The target was a bacterial DUF503 family protein.

Target sequence: MVFSLGRIALYLREKPPSLKEKRRVVKSLKDRIRARFNVSISEVDNQDLRHRATLGIALVCSDRKQAQTISDRIVEFIREAKKVEIIEHDFIIENY

Starting nanobody (VHH), numbered sequentially along the chain: EVQLVESGGGLVQAGGSLRLSCVASGITVDTGILAWYRQPPGNERDWVATIIGEKLFYADSVKGRFTVSRDNAKNTLYLQMNSLEPEDTATYYCWDFVHRIWGQGTLVTVSS

This is the structural model for those sequences.
Amino acid sequence: MVFSLGRIALYLREKPPSLKEKRRVVKSLKDRIRARFNVSISEVDNQDLRHRATLGIALVCSDRKQAQTISDRIVEFIREAKKVEIIEHDFIIENY
Amino acid sequence: EVQLVESGGGLVQAGGSLRLSCVASGITVDTGILAWYRQPPGNERDWVATIIGEKLFYADSVKGRFTVSRDNAKNTLYLQMNSLEPEDTATYYCWDFVHRIWGQGTLVTVSS
């Protein structure tokens, strides 16, 4: 068994007028990711910033190659989103 | 500023138990992505366990012997280590994945 743990730091291209509006943007992105990928996803940092969000993503797979492929697809999916830009991303894969 | 401070290491006989603590500041352990790593003498740092929300992941070498838990009131992550073996001898580190911050480590020595 393998797990992949991802950290994706995001910049919101148009600063929302409030934290409430920021949370709507982030929730929409999380919902779209969950609809497409079998992952756990949460905002894990920058919750009090209107222009930043850091997503934590976790998934389990049978092998390392599949975990890498799914992690890469998630990054590409986010890159296609209009409202956010990836500042940095990092995935680790561990056998458990 | 994120800081992690490990404690609870020491000398213990094989078959014994220890509980390590990692006191966090600048983050909340409740929502953090936190891990335990260990570095045996003269070797590279090895992954031990990770906690993400309510999910726990353990390396094969420690499954059934080690348990990770949180105390949110004390903002502390724990590693309960049971049935210790000499191969568990290492400096144990707490790690915050999100901020890439390591603690200073706590030494565990398991004697036969």

All structures and outcomes below were computed, and none was tested experimentally.

## Mutant 1: F57N

Binder F57, in CDR2, packed against target F3, V60 and Y96. With F57N in place, predicted binding was far weaker than for the starting design, which remained the current lead. The mutant could not be placed reliably on the target. A small polar amide was probably a poor substitute for a ring among these hydrophobic side chains.

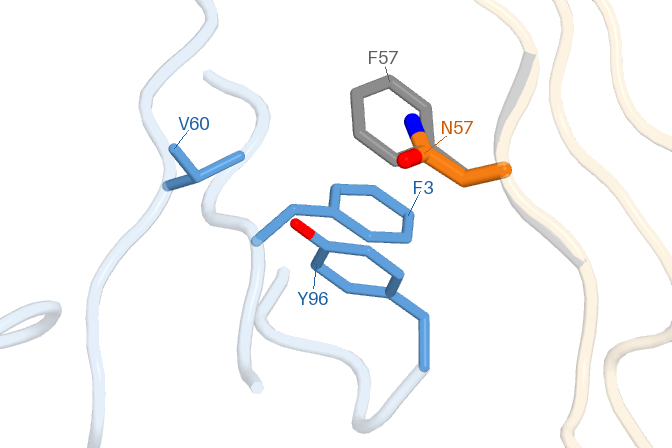
F57N near target F3, V60 and Y96, with the old side chain gray, the new one orange and target residues blue. Each close-up shows one of several predicted models, with close polar atoms joined by dashes; only those that persist from model to model count as bonds in the text.

## Mutant 2: F57L+F97W

The binder's F57 contacted target F3, V60 and Y96, while its F97, in CDR3, lay against target L5, G6, R7 and I92. The F57L+F97W mutant was expected to bind less avidly than the current lead. Its pose was uncertain. Both mutations kept hydrophobic character but changed shape, and their effects could not be separated.

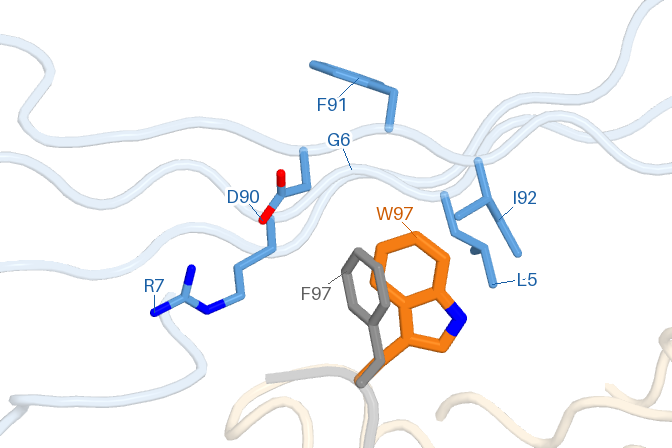
F97W beside target L5, G6, R7, D90, F91 and I92.

## Mutant 3: F97I

This mutation replaced only the binder ring that covered target L5, G6, R7 and I92. In silico, F97I lowered affinity sharply. No dependable pose emerged. Hydrophobicity alone appeared insufficient, perhaps because branched isoleucine could not lie across the target's strands as a flat ring did.

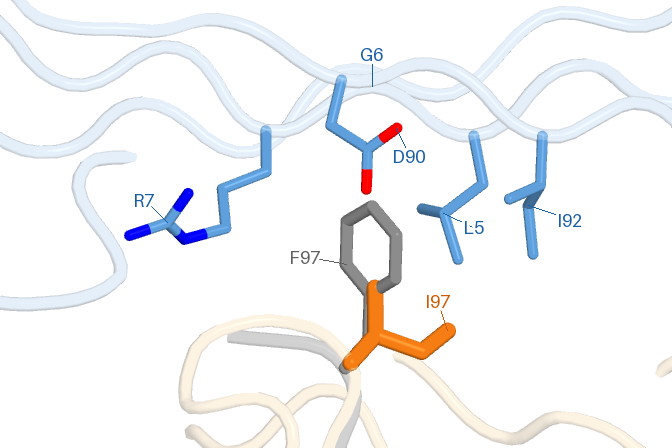
F97I beside target L5, G6, R7, D90 and I92.

## Mutant 4: I52T

Binder I52, in CDR2, rested on target L5. With I52T, the modelled association seemed to hold, and the current lead was retained. Threonine still packed against target L5, suggesting that a smaller branched residue could supply this contact.

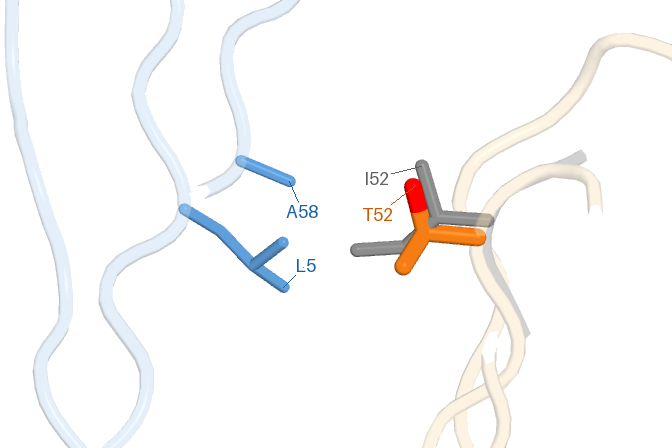
I52T near target L5 and A58.

## Mutant 5: I52S+F57Y

The I52S+F57Y variant altered the CDR2 residues touching target L5 (binder I52) and target F3, V60 and Y96 (binder F57). It was predicted to be a weaker binder than the current lead. Its position on the target was unresolved. Both mutations added hydroxyls to a largely nonpolar patch, and either could have been responsible.

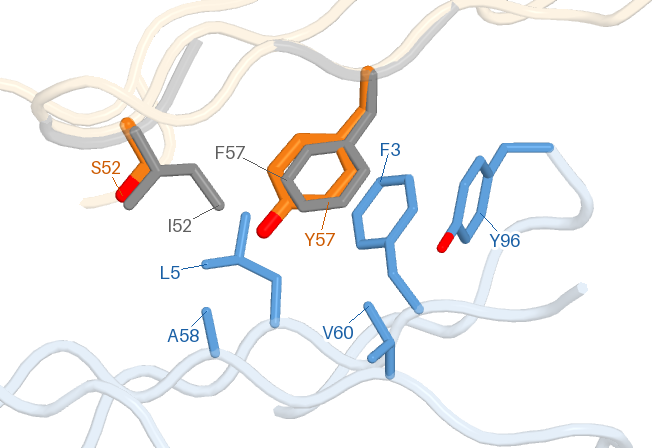
I52S+F57Y with target F3, L5, A58, V60 and Y96.

## Mutant 6: F97W+H99L

In CDR3, binder F97 covered target L5, G6, R7 and I92, and binder H99 hydrogen-bonded to target D45. With F97W+H99L in place, computed binding was much weaker than for the current lead. No reliable complex was obtained. Leucine could not hydrogen-bond to the carboxylate, and tryptophan may have fitted poorly.

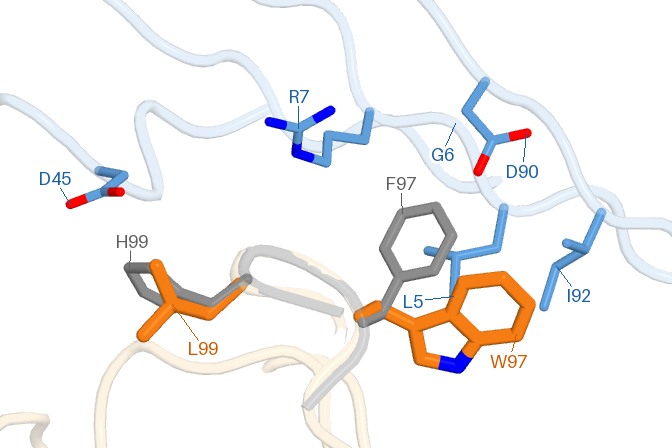
F97W+H99L with target L5, G6, R7, D45, D90 and I92.

## Mutant 7: W95N

Binder W95, at the base of CDR3, packed against target I92. The W95N mutant was expected to bind far more avidly and became the current lead. Asparagine made no persistent target contact, but binder T50 gained packing on target L5, and binder D60 and K63 gained packing and a hydrogen bond, respectively, with target Y96. Removing the bulky indole may have let the rest of the binder settle more closely.

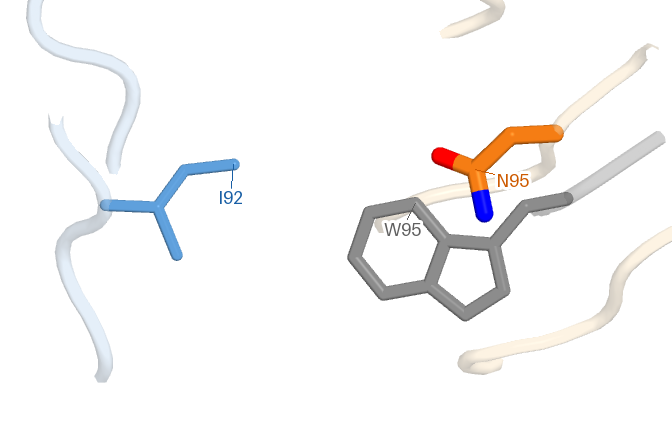
W95N near target I92.

## Mutant 8: F97L+H99Y

In the W95N lead, binder F97 still lay on target L5, G6, R7 and I92, and binder H99 bonded to target D45. In silico, F97L+H99Y greatly lowered affinity. The binding mode was uncertain. Loss of the ring at binder position 97 was a plausible cause, as with F97I, although tyrosine may also have contributed.

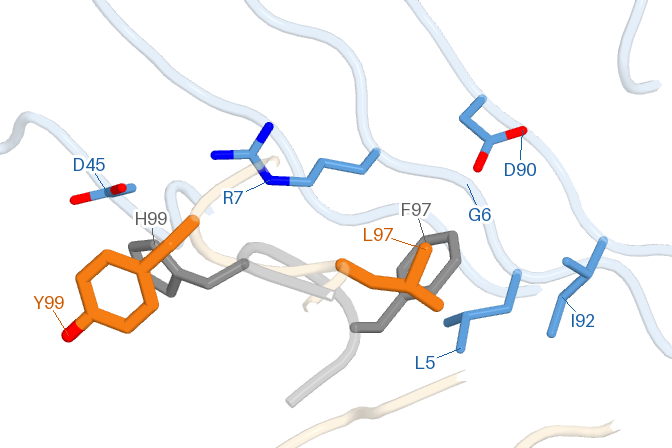
F97L+H99Y with target L5, G6, R7, D45, D90 and I92.

## Mutant 9: F57L+F97Y

Binder F57 now packed on target F3, A58 and V60, and binder F97 on target L5, G6, R7 and I92. With F57L+F97Y, the predicted association deteriorated markedly relative to the current lead. Tyrosine kept the ring's contacts and added hydrogen bonds to target D90 and the backbone of target L5 and D90. Leucine, however, only grazed target F3, A58 and Y96, and binder T50 lost target F3. The new bonds apparently did not offset the lost packing or the cost of burying a hydroxyl.

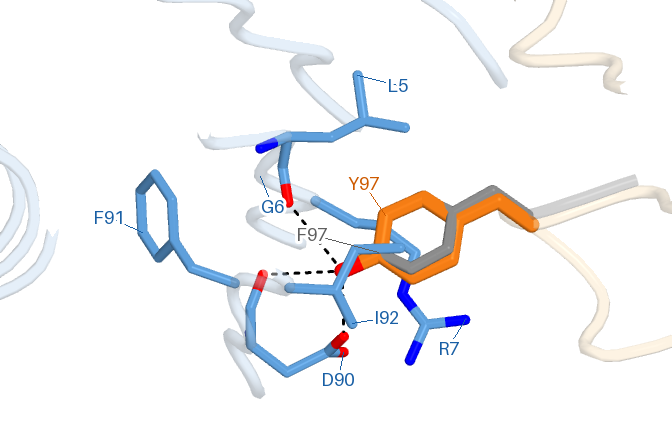
F97Y beside target L5, G6, R7, D90, F91 and I92.

## Mutant 10: F97Y+V98T

The F97Y+V98T variant changed the binder ring over target L5, G6, R7 and I92, and the adjacent valine that packed on target V44 and D45. It was modelled as a far weaker binder than the current lead. No pose could be assigned with confidence. Added polarity at either packing position may have been costly.

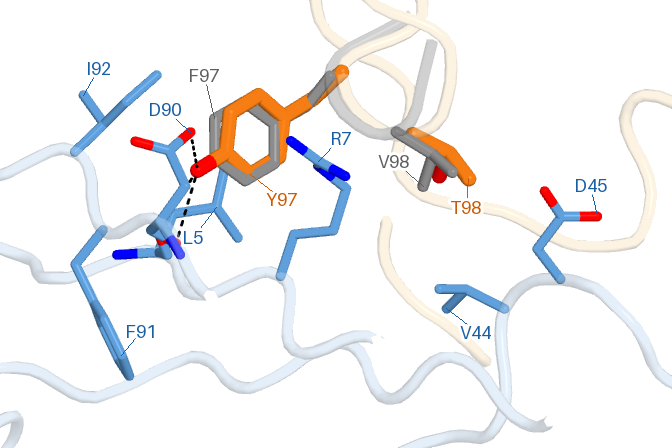
F97Y+V98T with target L5, R7, V44, D45, D90, F91 and I92.

## Mutant 11: G53Y

Binder G53, in CDR2, lay at the edge of contact with target S42. With G53Y in place, predicted binding was weaker than for the current lead. Tyrosine also only brushed that serine. Binder F57 and K63 gained contacts with target Y96, but binder I33 lost target V44, and binder Y37 lost its hydrogen bond and packing with target E94. The large ring may have shifted the binder without finding a partner itself.

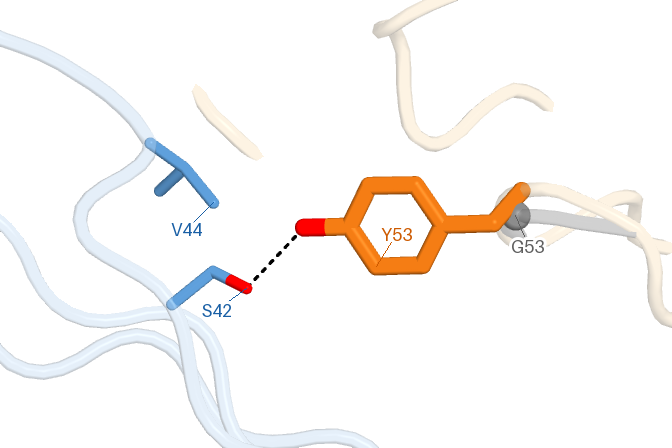
G53Y near target S42 and V44.

## Mutant 12: K55Q

Binder K55, also in CDR2, made only marginal contact with target S40. The K55Q mutant was expected to bind more avidly and became the current lead, carrying W95N with it. Glutamine touched target S40 just as lightly, so the contacts did not explain the gain. Removing a positive charge may have helped on this arginine- and lysine-rich target.

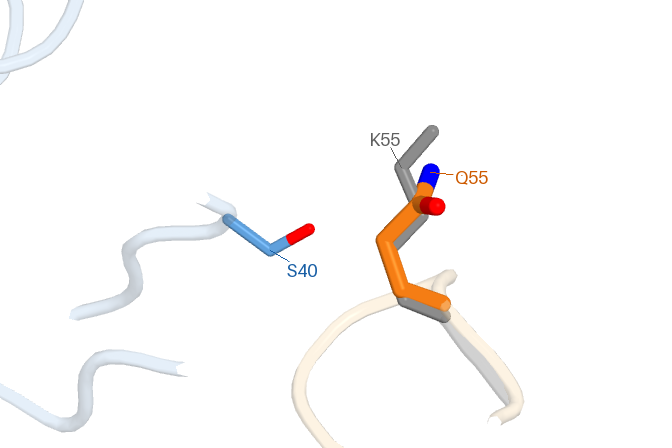
K55Q near target S40.

## Mutant 13: Y58H

Binder Y58, in CDR2, scarcely reached target Y96. In silico, Y58H left affinity about the same, and the current lead was kept. Histidine was equally peripheral, consistent with this side chain contributing little.

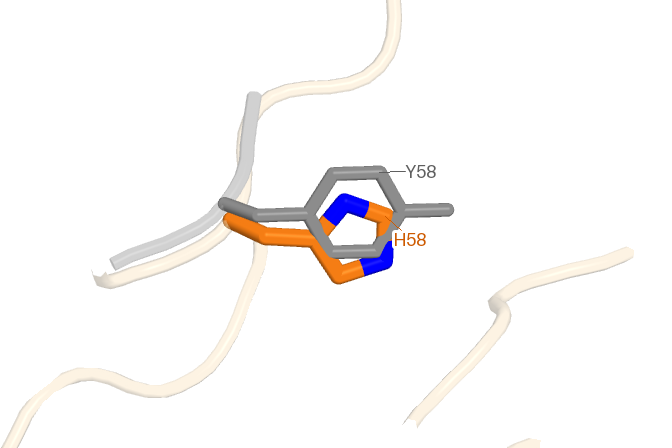
Y58H, with no target residue close enough to be drawn.

## Mutant 14: T50Q+F97Y

Binder T50, in CDR2, packed on target F3 and L5, next to the L5, G6, R7 and I92 patch covered by binder F97. With T50Q+F97Y, the computed association deteriorated severely relative to the current lead. The mutant had no well-defined pose. A longer polar glutamine may have crowded the hydrophobic contact, but every F97Y combination had fared badly, so the cause remained ambiguous.

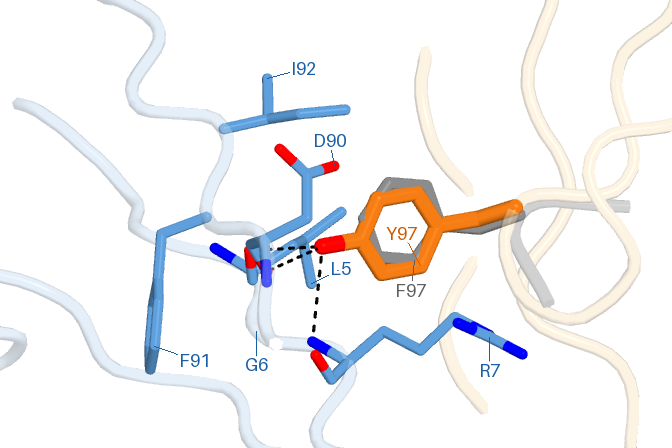
F97Y beside target L5, G6, R7, D90, F91 and I92.

## Mutant 15: I52L+H99R

In the current lead, binder I52 packed on target V44, G56 and I57, and binder H99 hydrogen-bonded to target D45. The I52L+H99R variant was predicted to be the stronger binder, and both mutations were carried forward. Leucine spread over target S40, S42, G56, I57 and A58, while arginine formed a salt bridge with target D45. Broader packing and charge pairing were both plausible contributors, though neither mutation was tested alone.

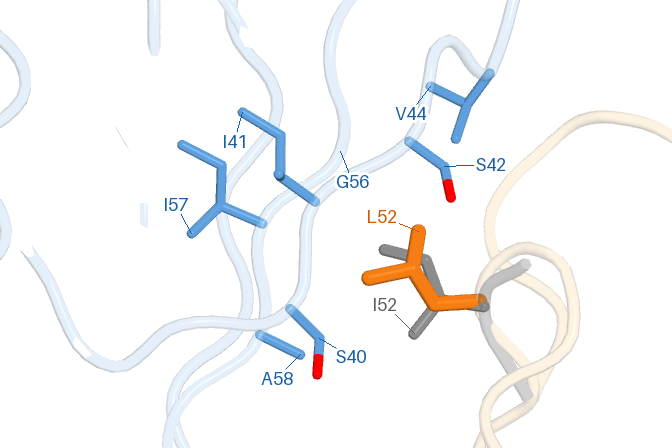
I52L with target S40, I41, S42, V44, G56, I57 and A58.

## Mutant 16: G53N+R99K

Binder G53 lightly touched target S42, and binder R99 paired with target D45. With G53N+R99K in place, predicted binding was about the same as for the current lead, which was retained. Lysine preserved the salt bridge, and asparagine packed on target S42 and hydrogen-bonded to the backbone of target E43. However, binder G32 lost its backbone hydrogen bond with target V44, and binder L52 lost target S42 and I57. The gains and losses may have cancelled.

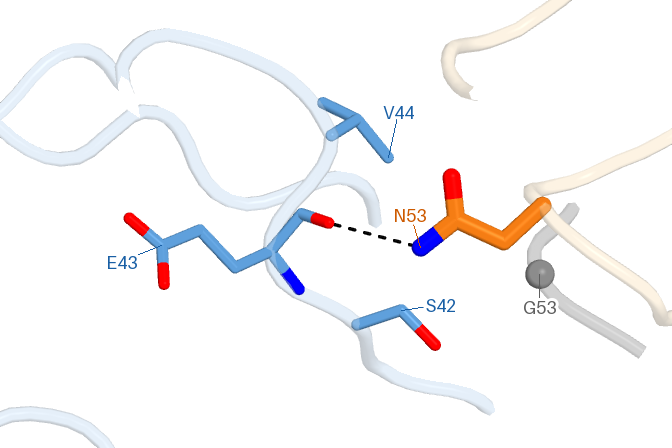
G53N near target S42, E43 and V44.

## Mutant 17: R99L

This mutation replaced only the binder arginine paired with target D45. The R99L mutant was expected to bind much less avidly than the current lead. Leucine hardly contacted the aspartate and could not form a salt bridge, suggesting that this acidic site needed a polar, preferably cationic, partner.

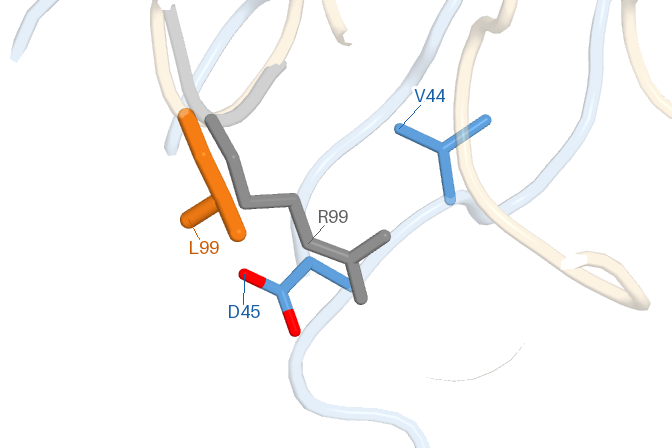
R99L near target V44 and D45.

## Mutant 18: T31N+N95W

Binder T31, in CDR1, grazed target V44 and Q47, and binder N95 had no lasting target contact. In silico, T31N+N95W lowered affinity relative to the current lead. Binder N31 remained peripheral, and the restored tryptophan again packed on target I92. Binder V98 gained target R7, and binder R100 gained a salt bridge with target D90. However, binder G32 and F97 lost their backbone hydrogen bonds to target V44 and R7, respectively, and binder D60 lost target Y96. Tryptophan may again have hindered close seating, although T31N could not be excluded as a cause.

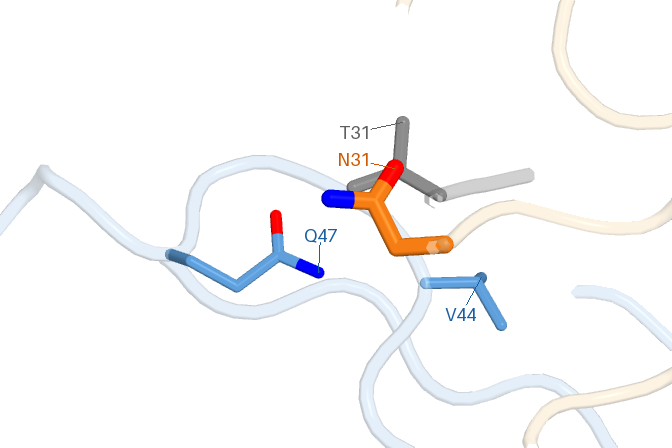
T31N near target V44 and Q47.

## Final design and target preferences

The best design was mutant 15, carrying I52L+K55Q+W95N+H99R. It had a confidently modelled interface and far stronger predicted binding than the starting nanobody.

Final sequence: EVQLVESGGGLVQAGGSLRLSCVASGITVDTGILAWYRQPPGNERDWVATILGEQLFYADSVKGRFTVSRDNAKNTLYLQMNSLEPEDTATYYCNDFVRRIWGQGTLVTVSS

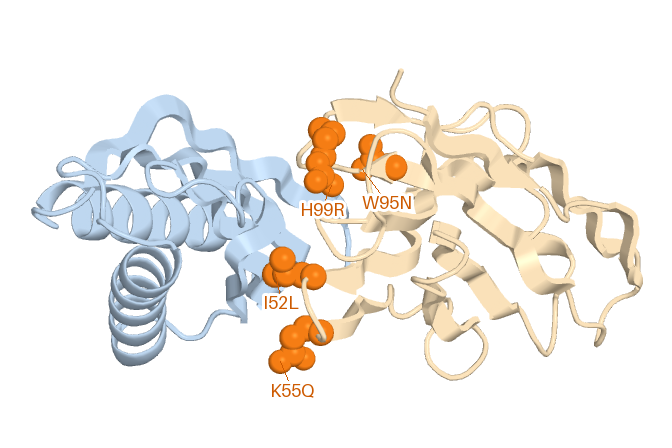
The final complex, with the target pale blue, the binder pale orange and side chains differing from the start as orange spheres.

The predictions favored close, largely hydrophobic packing across the target's strands. Phenylalanine was preferred at binder 97, over target L5, G6, R7 and I92, and at binder 57, against target F3 and A58. Every mutant altering either ring fared worse, although only F97I and F57N were tested singly. Binder I33, W47, T50, L52 and V98 completed this surface, with leucine at 52 reaching target S40, S42 and G56 to A58.

Polar contacts bordered the packing. Target D45 favored a cationic partner at binder 99, arginine or apparently lysine. Binder R100 paired with target E88, binder Y37 and K63 hydrogen-bonded to target E94 and Y96, respectively, and binder G32 and F97 made backbone hydrogen bonds to target V44 and R7.

At the periphery, the predictions favored asparagine over tryptophan at binder 95 and glutamine over lysine at binder 55. They disfavored leucine opposite target D45, tyrosine at binder 53, and new contacts gained at the expense of the surrounding packing and hydrogen bonds.